Scientist: The target is an SCP2 domain-containing protein from Actinomycetes.

Its sequence is MAESVSELLRRSVRQLETEVPDSYRHTLDALGPLAVALSVDGERFSLSGGDRLVVTDGEPADAAVSITTSRATMLDVLDAHVALTDAVEAGAVEVRGSLEHVLRAHDTLRAYVHAATRAPSHHGLLDALRAS

The starting minibinder is NIISKLIEKAEEMEETYGGIAKKIKKKLKKMKEEGKDEEDVENSLIIFYMRLSEEDDDDDDGDLLYEFFKELSDFLEEEIEKEKKKKQ

Modelled complex:
Amino acid sequence: MAESVSELLRRSVRQLETEVPDSYRHTLDALGPLAVALSVDGERFSLSGGDRLVVTDGEPADAAVSITTSRATMLDVLDAHVALTDAVEAGAVEVRGSLEHVLRAHDTLRAYVHAATRAPSHHGLLDALRAS
Amino acid sequence: NIISKLIEKAEEMEETYGGIAKKIKKKLKKMKEEGKDEEDVENSLIIFYMRLSEEDDDDDDGDLLYEFFKELSDFLEEEIEKEKKKKQ
């Protein structure tokens, strides 16, 4: 039974909070008031902050940034087969938002990836993404 | 029009940001030649920011790059607001 991307993200967020709480806090601070809408192979969900990182089903009406991509593209980027910028320029990752909001989203992504690489459970999440 | 103002702003920022500002000024001039609109300019700047971010070794230059683009973004937003008020 394949796990959805939103469920994998929920697990990832919980694991970061548990395993690397200082790095989790840094990521939350980087995100600030921003809500990021995500669409992966048609599955729509969002990431927002506040007291903690929250993954919500569906796209909020007022998301400042929206990102559309596929599981295949996510894996290519995570496995370092494709640079993220090349994927964005080629249209494999579609990004919409103002320059200001995208800059903040990018800074958040860098903080998140840094936290994830320090979390012991990171390999299990990547394996689950590949198995889907 | 907006692109011309961005070119002027980037030129003013050369004293503080050096090569970053020069690179962005060159890209903005090309965008002006292509007749890109406001949304296209923002998208192009996003791509260019990401490429410059990848070229750095994650040293202190990353903070300077972010500061340059944030200042440019703040300026752009101000100019967009001015244009909206003039048309209303």
């Amino acid at each position: 039974m394949a796990e959805s991307v939103s469920e994998l993200l929920r697990r990832s967020v919980r694991q970061l909070e548990t395993e690397v709480p200082d790095s989790y806090r840094h990521t939350l601070d980087a995100l600030g008031p921003l809500a990021v809408a995500l669409s992966v192979d048609g599955e729509r969900f969002s990431l927002s902050g506040g007291d903690r990182l929250v993954v919500t089903d569906g796209e909020p009406a007022d998301a400042a940034v929206s990102i559309t991509t596929s599981r295949a593209t996510m894996l290519d980027v995570l496995d370092a087969h494709v640079a993220l910028t090349d994927a964005v320029e080629a249209g494999a990752v579609e990004v919409r938002g103002s320059l200001e909001h995208v800059l903040r989203a990018h800074d958040t992504l860098r903080a998140y990836v840094h936290a994830a690489t320090r979390a012991p459970s990171h390999h299990g999440l990547l394996d689950a993404l590949r198995a889907s | 029009n907006i692109i011309s103002k961005l070119i002027e702003k980037a030129e003013e920022m050369e004293e503080t940001y050096g090569g970053i500002a020069k690179k962005i000024k060159k890209k903005l001039k090309k965008m002006k030649e292509e007749g890109k609109d406001e949304e296209d300019v923002e998208n192009s700047l996003i791509i260019f920011y990401m490429r410059l971010s990848e070229e750095d070794d994650d040293d202190d230059d990353g903070d300077l790059l972010y500061e340059f683009f944030k200042e440019l973004s703040d300026f752009l937003e101000e100019e967009i607001e001015k244009e909206k008020k003039k048309k209303q």

All structures, and all verdicts on binding, are computed rather than measured.

The first round makes the binder mutations M50F and S73A. M50 rests against target L84, T85, V88 and H106, while S73 touches target L99 and hydrogen-bonds to the E100 backbone. Is the pair beneficial, detrimental or neutral?

Colleague: Beneficial, by prediction, so this becomes the working design. F50 exchanges target V88 for V102 and adds a backbone hydrogen bond to T85. A73 loses its hydrogen bond but nestles against target L99 and E100. Nonpolar packing may improve, though neither mutation can be credited alone.

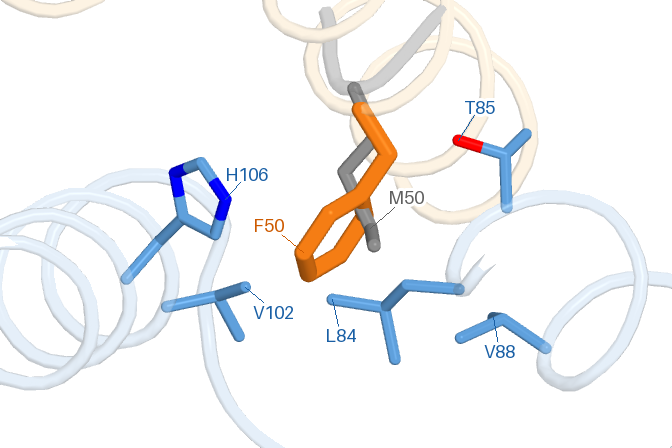
M50F is shown with target L84, T85, V88, V102 and H106, with the old side chain gray, the new one orange and target residues blue. In every panel, a dashed line is a polar contact in that particular model; the text goes by what most predictions agree on, which may be fewer bonds.

Scientist: Binder L52, on helix 3, has no lasting target contact. I need something at least as good as the working design. Does L52D clear that bar?

Colleague: No, it is predicted to fall short, so L52 stays. D52 makes no lasting contact either, but binder F50 loses its hydrogen bond to target T85, and binder R51 lets go of target T85 and D86. The added charge may unsettle the helix that presents them.

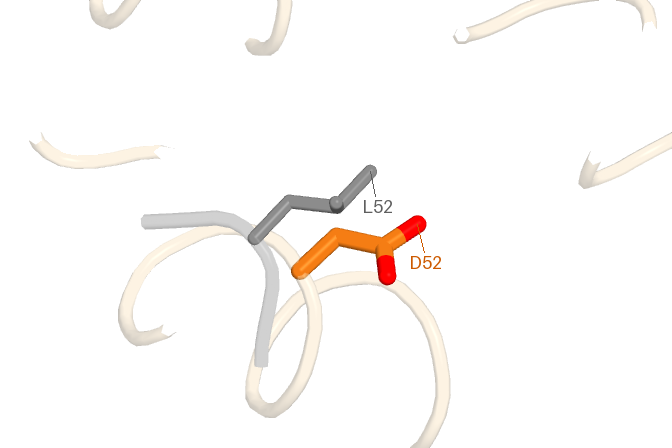
L52D is shown with no target residue near enough to draw.

Scientist: Binder F50 touches target L84, T85, V102 and H106, while binder R51 touches T85 and forms salt bridges with target D86 and E89. Would you expect F50A with R51K to destabilise the complex?

Colleague: Yes, severely, in the prediction, and both are dropped. The binder cannot be placed reliably, so there are no new contacts to read. Removing the ring plausibly leaves a gap, but the shorter lysine could also contribute.

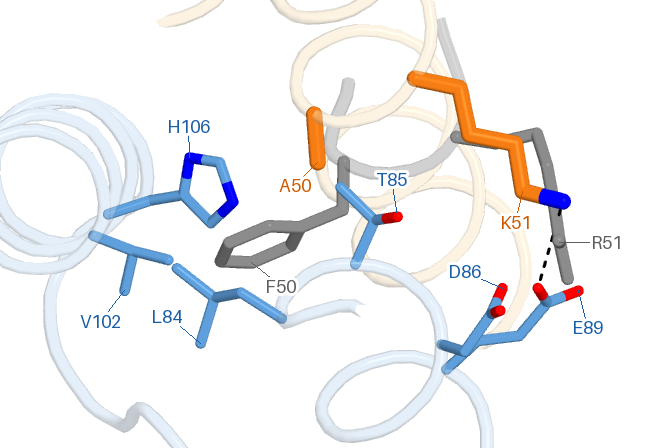
F50A and R51K are shown with target L84, T85, D86, E89, V102 and H106.

Scientist: F50W changes that same ring, and K70R replaces a binder lysine that forms a salt bridge with target E100. What does the pair do to affinity?

Colleague: It sharply lowers predicted affinity, so neither is kept. Again, no trustworthy placement emerges. Arginine preserves the charge, which makes tryptophan's bulk my suspect, but this round cannot separate them.

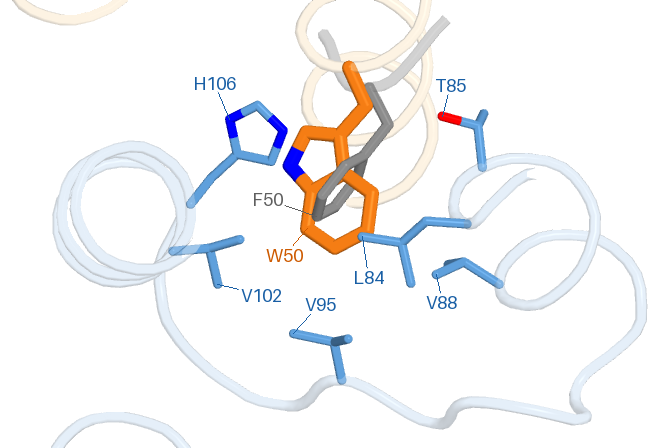
F50W is shown with target L84, T85, V88, V95, V102 and H106.

Scientist: Binder E54 lies against target T85, hydrogen-bonding to its side chain and to the backbones of L84 and T85. How's binding affected by E54D?

Colleague: It isn't, really, as modelled, and the working design retains E54. D54 still touches target T85 and bonds to its backbone. The other hydrogen bonds disappear, suggesting they add little, perhaps because water can satisfy those groups instead.

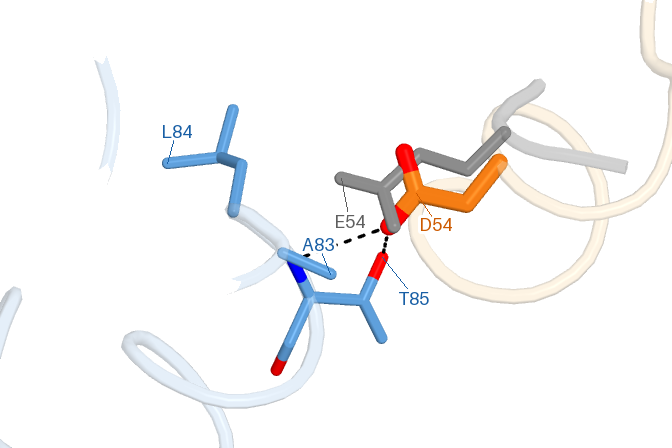
E54D is shown with target A83, L84 and T85.

Scientist: Suppose the working design acquires K70M, replacing the lysine paired with target E100. Which direction would binding move?

Colleague: Upward, the prediction says, and M70 is carried forward. It settles against target L103, while binder F50 trades target L84 for V88. A flexible nonpolar chain beside leucine may be worth more than the salt bridge, whose charges pay a price for shedding water.

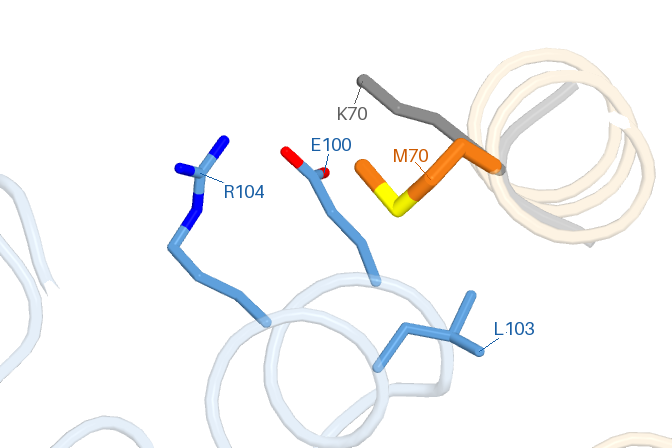
K70M is shown with target E100, L103 and R104.

Scientist: Binder S53 grazes target H106, and binder F69 sits against target L99 and L103. Which label fits S53L with F69Y: beneficial, detrimental or neutral?

Colleague: Detrimental, by a large computed margin, so both are discarded. L53 presses on target H106, and Y69 keeps both leucine contacts. Binder D63 gains a salt bridge to target R110, but binder E54 loses its hydrogen bonds to target T85. Crowding at 53 or a buried hydroxyl at 69 could be responsible.

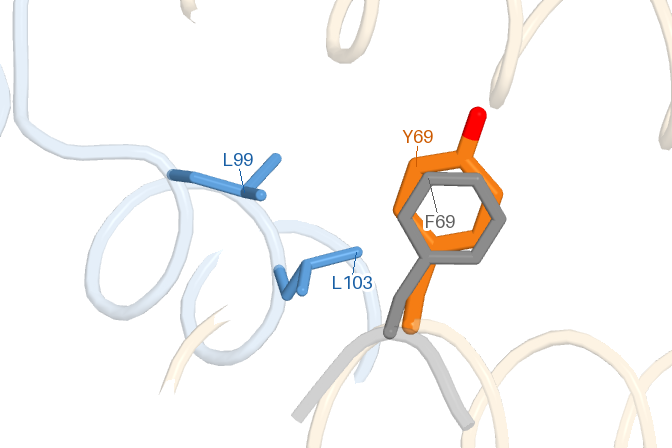
F69Y is shown with target L99 and L103.

Scientist: Binder A73 lies against target L99 and E100. Does A73V at least match the working design?

Colleague: No, it is predicted to fall far short, and A73 remains. V73 touches the same two residues, while binder F50 slips from target V88 to L84. Those contacts hardly explain so large a drop. I infer a tight space where valine's branched side chain fits poorly.

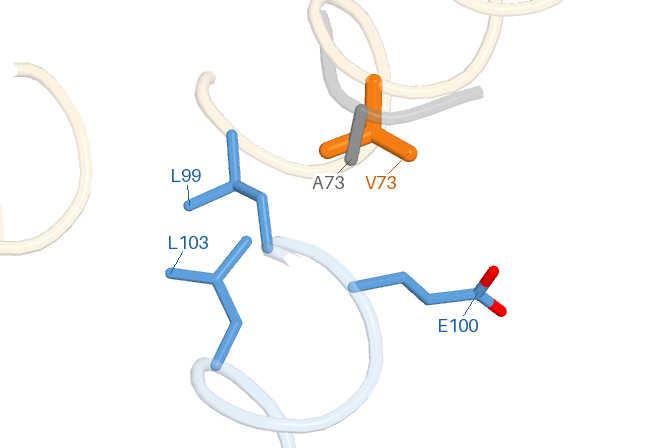
A73V is shown with target L99, E100 and L103.

Scientist: Binder N43 makes no consistent contact with the target. Would you expect N43R to destabilise the complex?

Colleague: No, the complex is predicted to be stabilised, and R43 joins the working design. It just brushes target V88 and V95, and binder R51 gains a backbone hydrogen bond to target T85. Such light contact explains little. Arginine favors helices more than asparagine does, so it may steady helix 3.

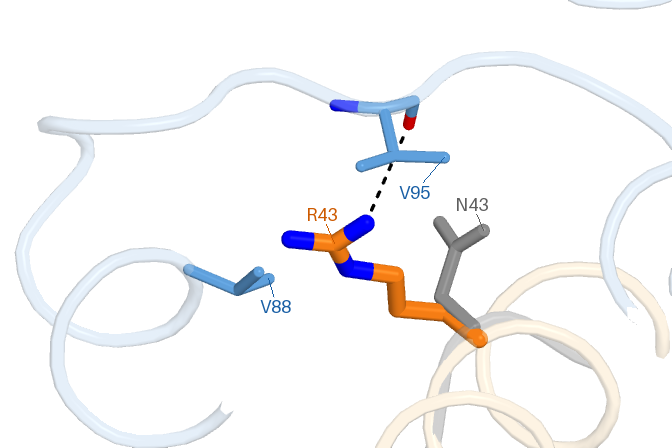
N43R is shown with target V88 and V95.

Scientist: Binder Y66 leans on target L103 and D107. What does Y66K do to affinity?

Colleague: It greatly lowers computed affinity, so Y66 stays. K66 forms a salt bridge with target D107 but abandons L103. Other contacts rearrange, with binder F50 leaving target V88 and binder M70 leaving target E100. The charge pair apparently cannot replace the ring's broad packing surface.

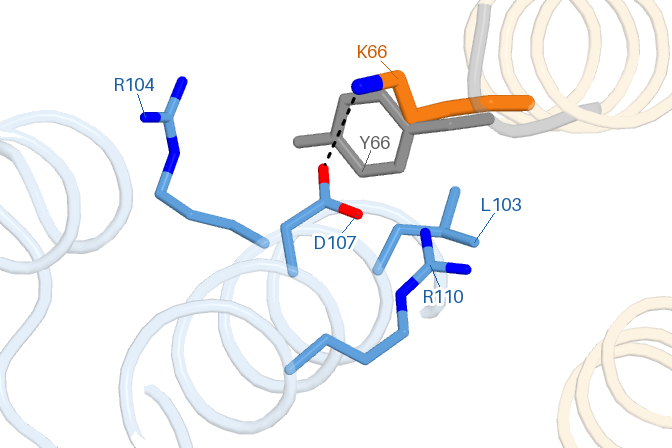
Y66K is shown with target L103, R104, D107 and R110.

Scientist: Starting from that same tyrosine against target L103 and D107, how's binding affected by Y66F?

Colleague: Predicted binding holds about steady, and the working design keeps Y66. F66 preserves both contacts. Taken with the lysine result, this suggests that the ring matters and the hydroxyl is dispensable.

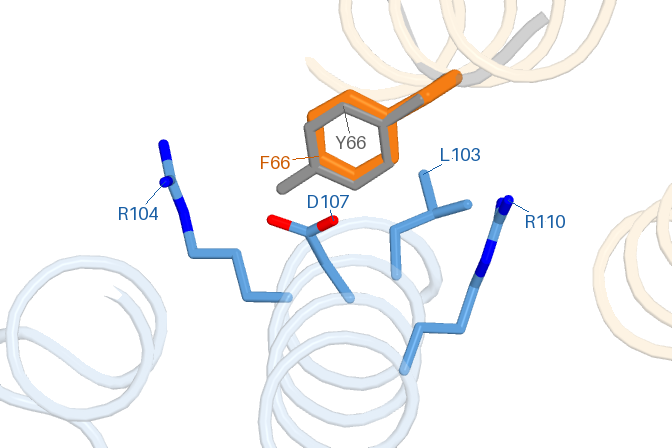
Y66F is shown with target L103, R104, D107 and R110.

Scientist: If the working design takes on A73F, at the alanine touching target L99 and E100, which way would binding move?

Colleague: Steeply downward, as modelled, so it is set aside. F73 touches only target L99, and the binder shifts position. Binder E42 loses its contact with target S98 and its hydrogen bond to L99, and binder L45 also leaves L99. The ring probably needs more room than this spot offers.

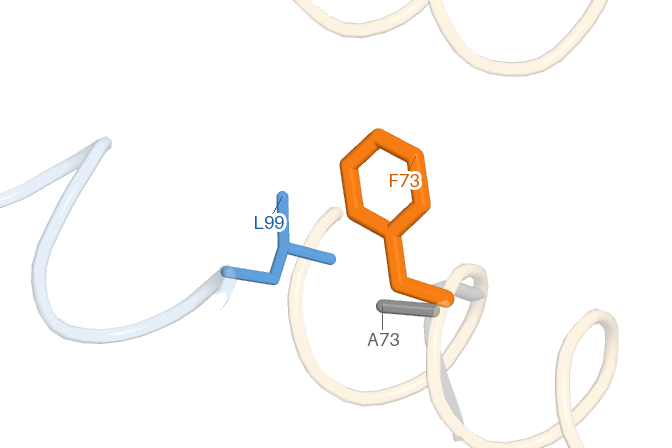
A73F is shown with target L99, with the old binder superimposed on the new pose.

Scientist: Binder E42 touches target S98 and L99 and hydrogen-bonds to the L99 backbone. Would you call E42D beneficial, detrimental or neutral?

Colleague: Detrimental in the prediction, so E42 is retained. D42 only skims those residues, and the hydrogen bond is gone. The charge is unchanged, so glutamate's extra carbon of reach seems to matter here, unlike at binder position 54.

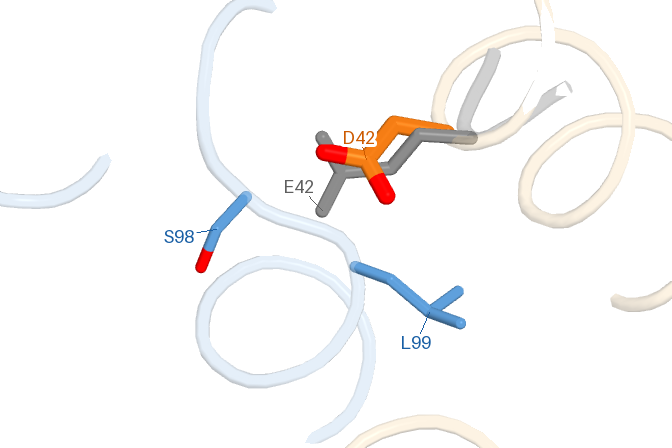
E42D is shown with target S98 and L99.

Scientist: This round combines E54M and A73L. Binder E54 hydrogen-bonds to target L84 and T85, and binder A73 contacts target L99 and E100. Is the variant at least as good as the working design?

Colleague: No, it is computed to be far worse, with no dependable binding arrangement, and neither mutation survives. Methionine cannot reproduce glutamate's hydrogen bonds, and leucine may crowd position 73, as valine and phenylalanine seem to. Their shares of the loss are unknown.

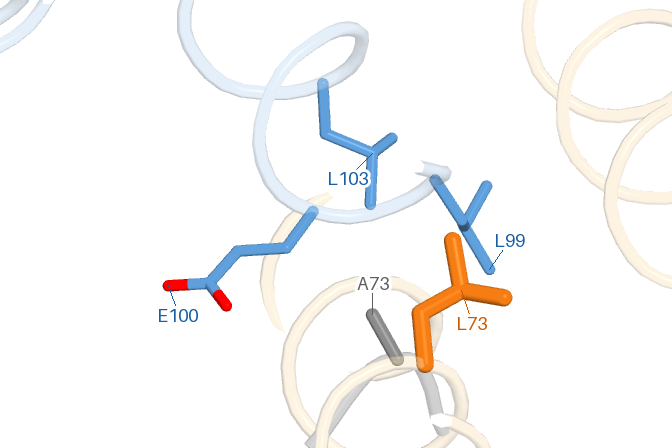
A73L is shown with target L99, E100 and L103, with the variant superimposed on the earlier design's pose.

Scientist: Binder G62 scarcely reaches target R110, and binder D74 sits near the similarly negative target E100. Would you expect G62L with D74Y to destabilise the complex?

Colleague: No, the modelled complex is stabilised, and both enter the working design. L62 lies along target R110, while Y74 rests on target E100 and hydrogen-bonds to R104. Binder D59 and D63 also gain salt bridges to target R110. Less repulsion, added packing and a firmer helix without glycine are all plausible, but neither mutation is isolated.

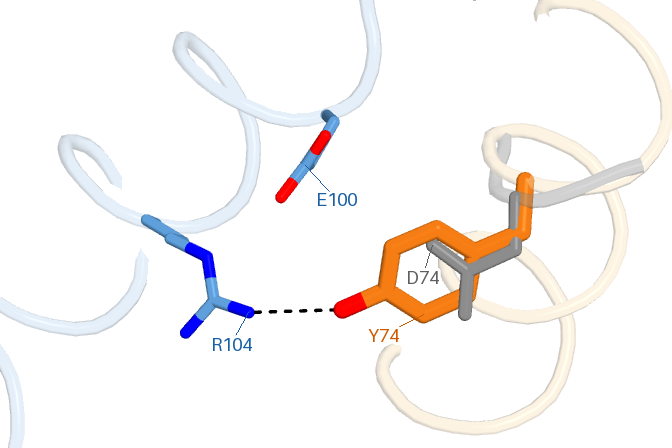
D74Y is shown with target E100 and R104.

Scientist: Binder Y49 contacts target L103 and H106, and binder F50 now contacts target V88, V102 and H106. What do Y49K and F50L together do to affinity?

Colleague: They lower predicted affinity substantially, so both rings stay. K49 swaps its packing for a salt bridge to target D107. L50 touches target T85, V88 and H106 but misses V102. Despite some gains elsewhere, binder E42 loses its hydrogen bond to target L99, and binder L45 pulls away from that leucine. Losing either ring could unseat helix 3.

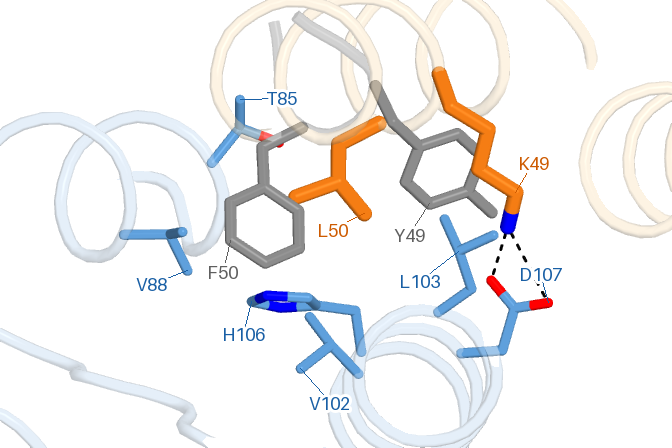
F50L and Y49K are shown with target T85, V88, V102, L103, H106 and D107.

Scientist: Which design comes out best overall?

Colleague: The one carrying N43R, M50F, G62L, K70M, S73A and D74Y. It is predicted to bind far better than the start, with a confidently modelled interface.

Its sequence is NIISKLIEKAEEMEETYGGIAKKIKKKLKKMKEEGKDEEDVERSLIIFYFRLSEEDDDDDDLDLLYEFFMELAYFLEEEIEKEKKKKQ

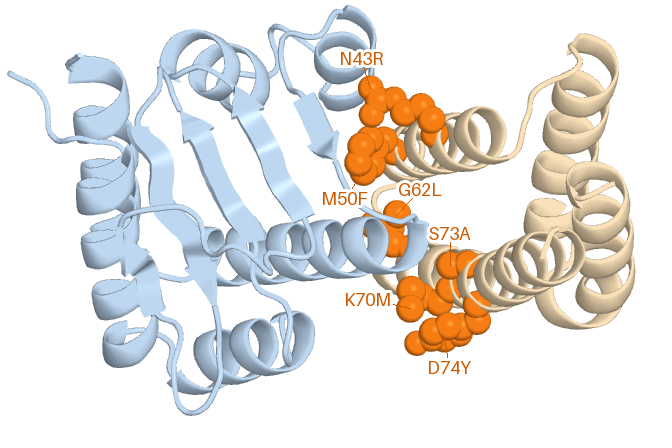
The whole final complex is shown with the target pale blue, the binder pale orange and side chains that differ from the start as orange spheres.

Scientist: So what does this target want from a binder?

Colleague: The predictions favor nonpolar packing from binder helices 3 and 4 across target V88, L99, V102, L103 and H106. Binder L45, I46, Y49, F50, Y66, F69 and M70 supply it. Position 66 accepts tyrosine or phenylalanine, methionine beats lysine at 70, and 73 does best small, as alanine. Phenylalanine looks preferable at 50, although every change there comes with a second mutation.

Around that core, they favor a glutamate at binder 42 to reach the target L99 backbone, either acidic residue at 54 beside target T85, and arginine at 43. The best model also pairs binder R51 with target D86 and E89, gathers binder D59, L62 and D63 around target R110, and sets binder Y74 against target E100 and R104.

They argue against adding bulk at binder 73, shortening 42, trading interface rings for lysines that pair with target D107, and putting aspartate at 52, a position that seems to support the interface without steadily touching the target.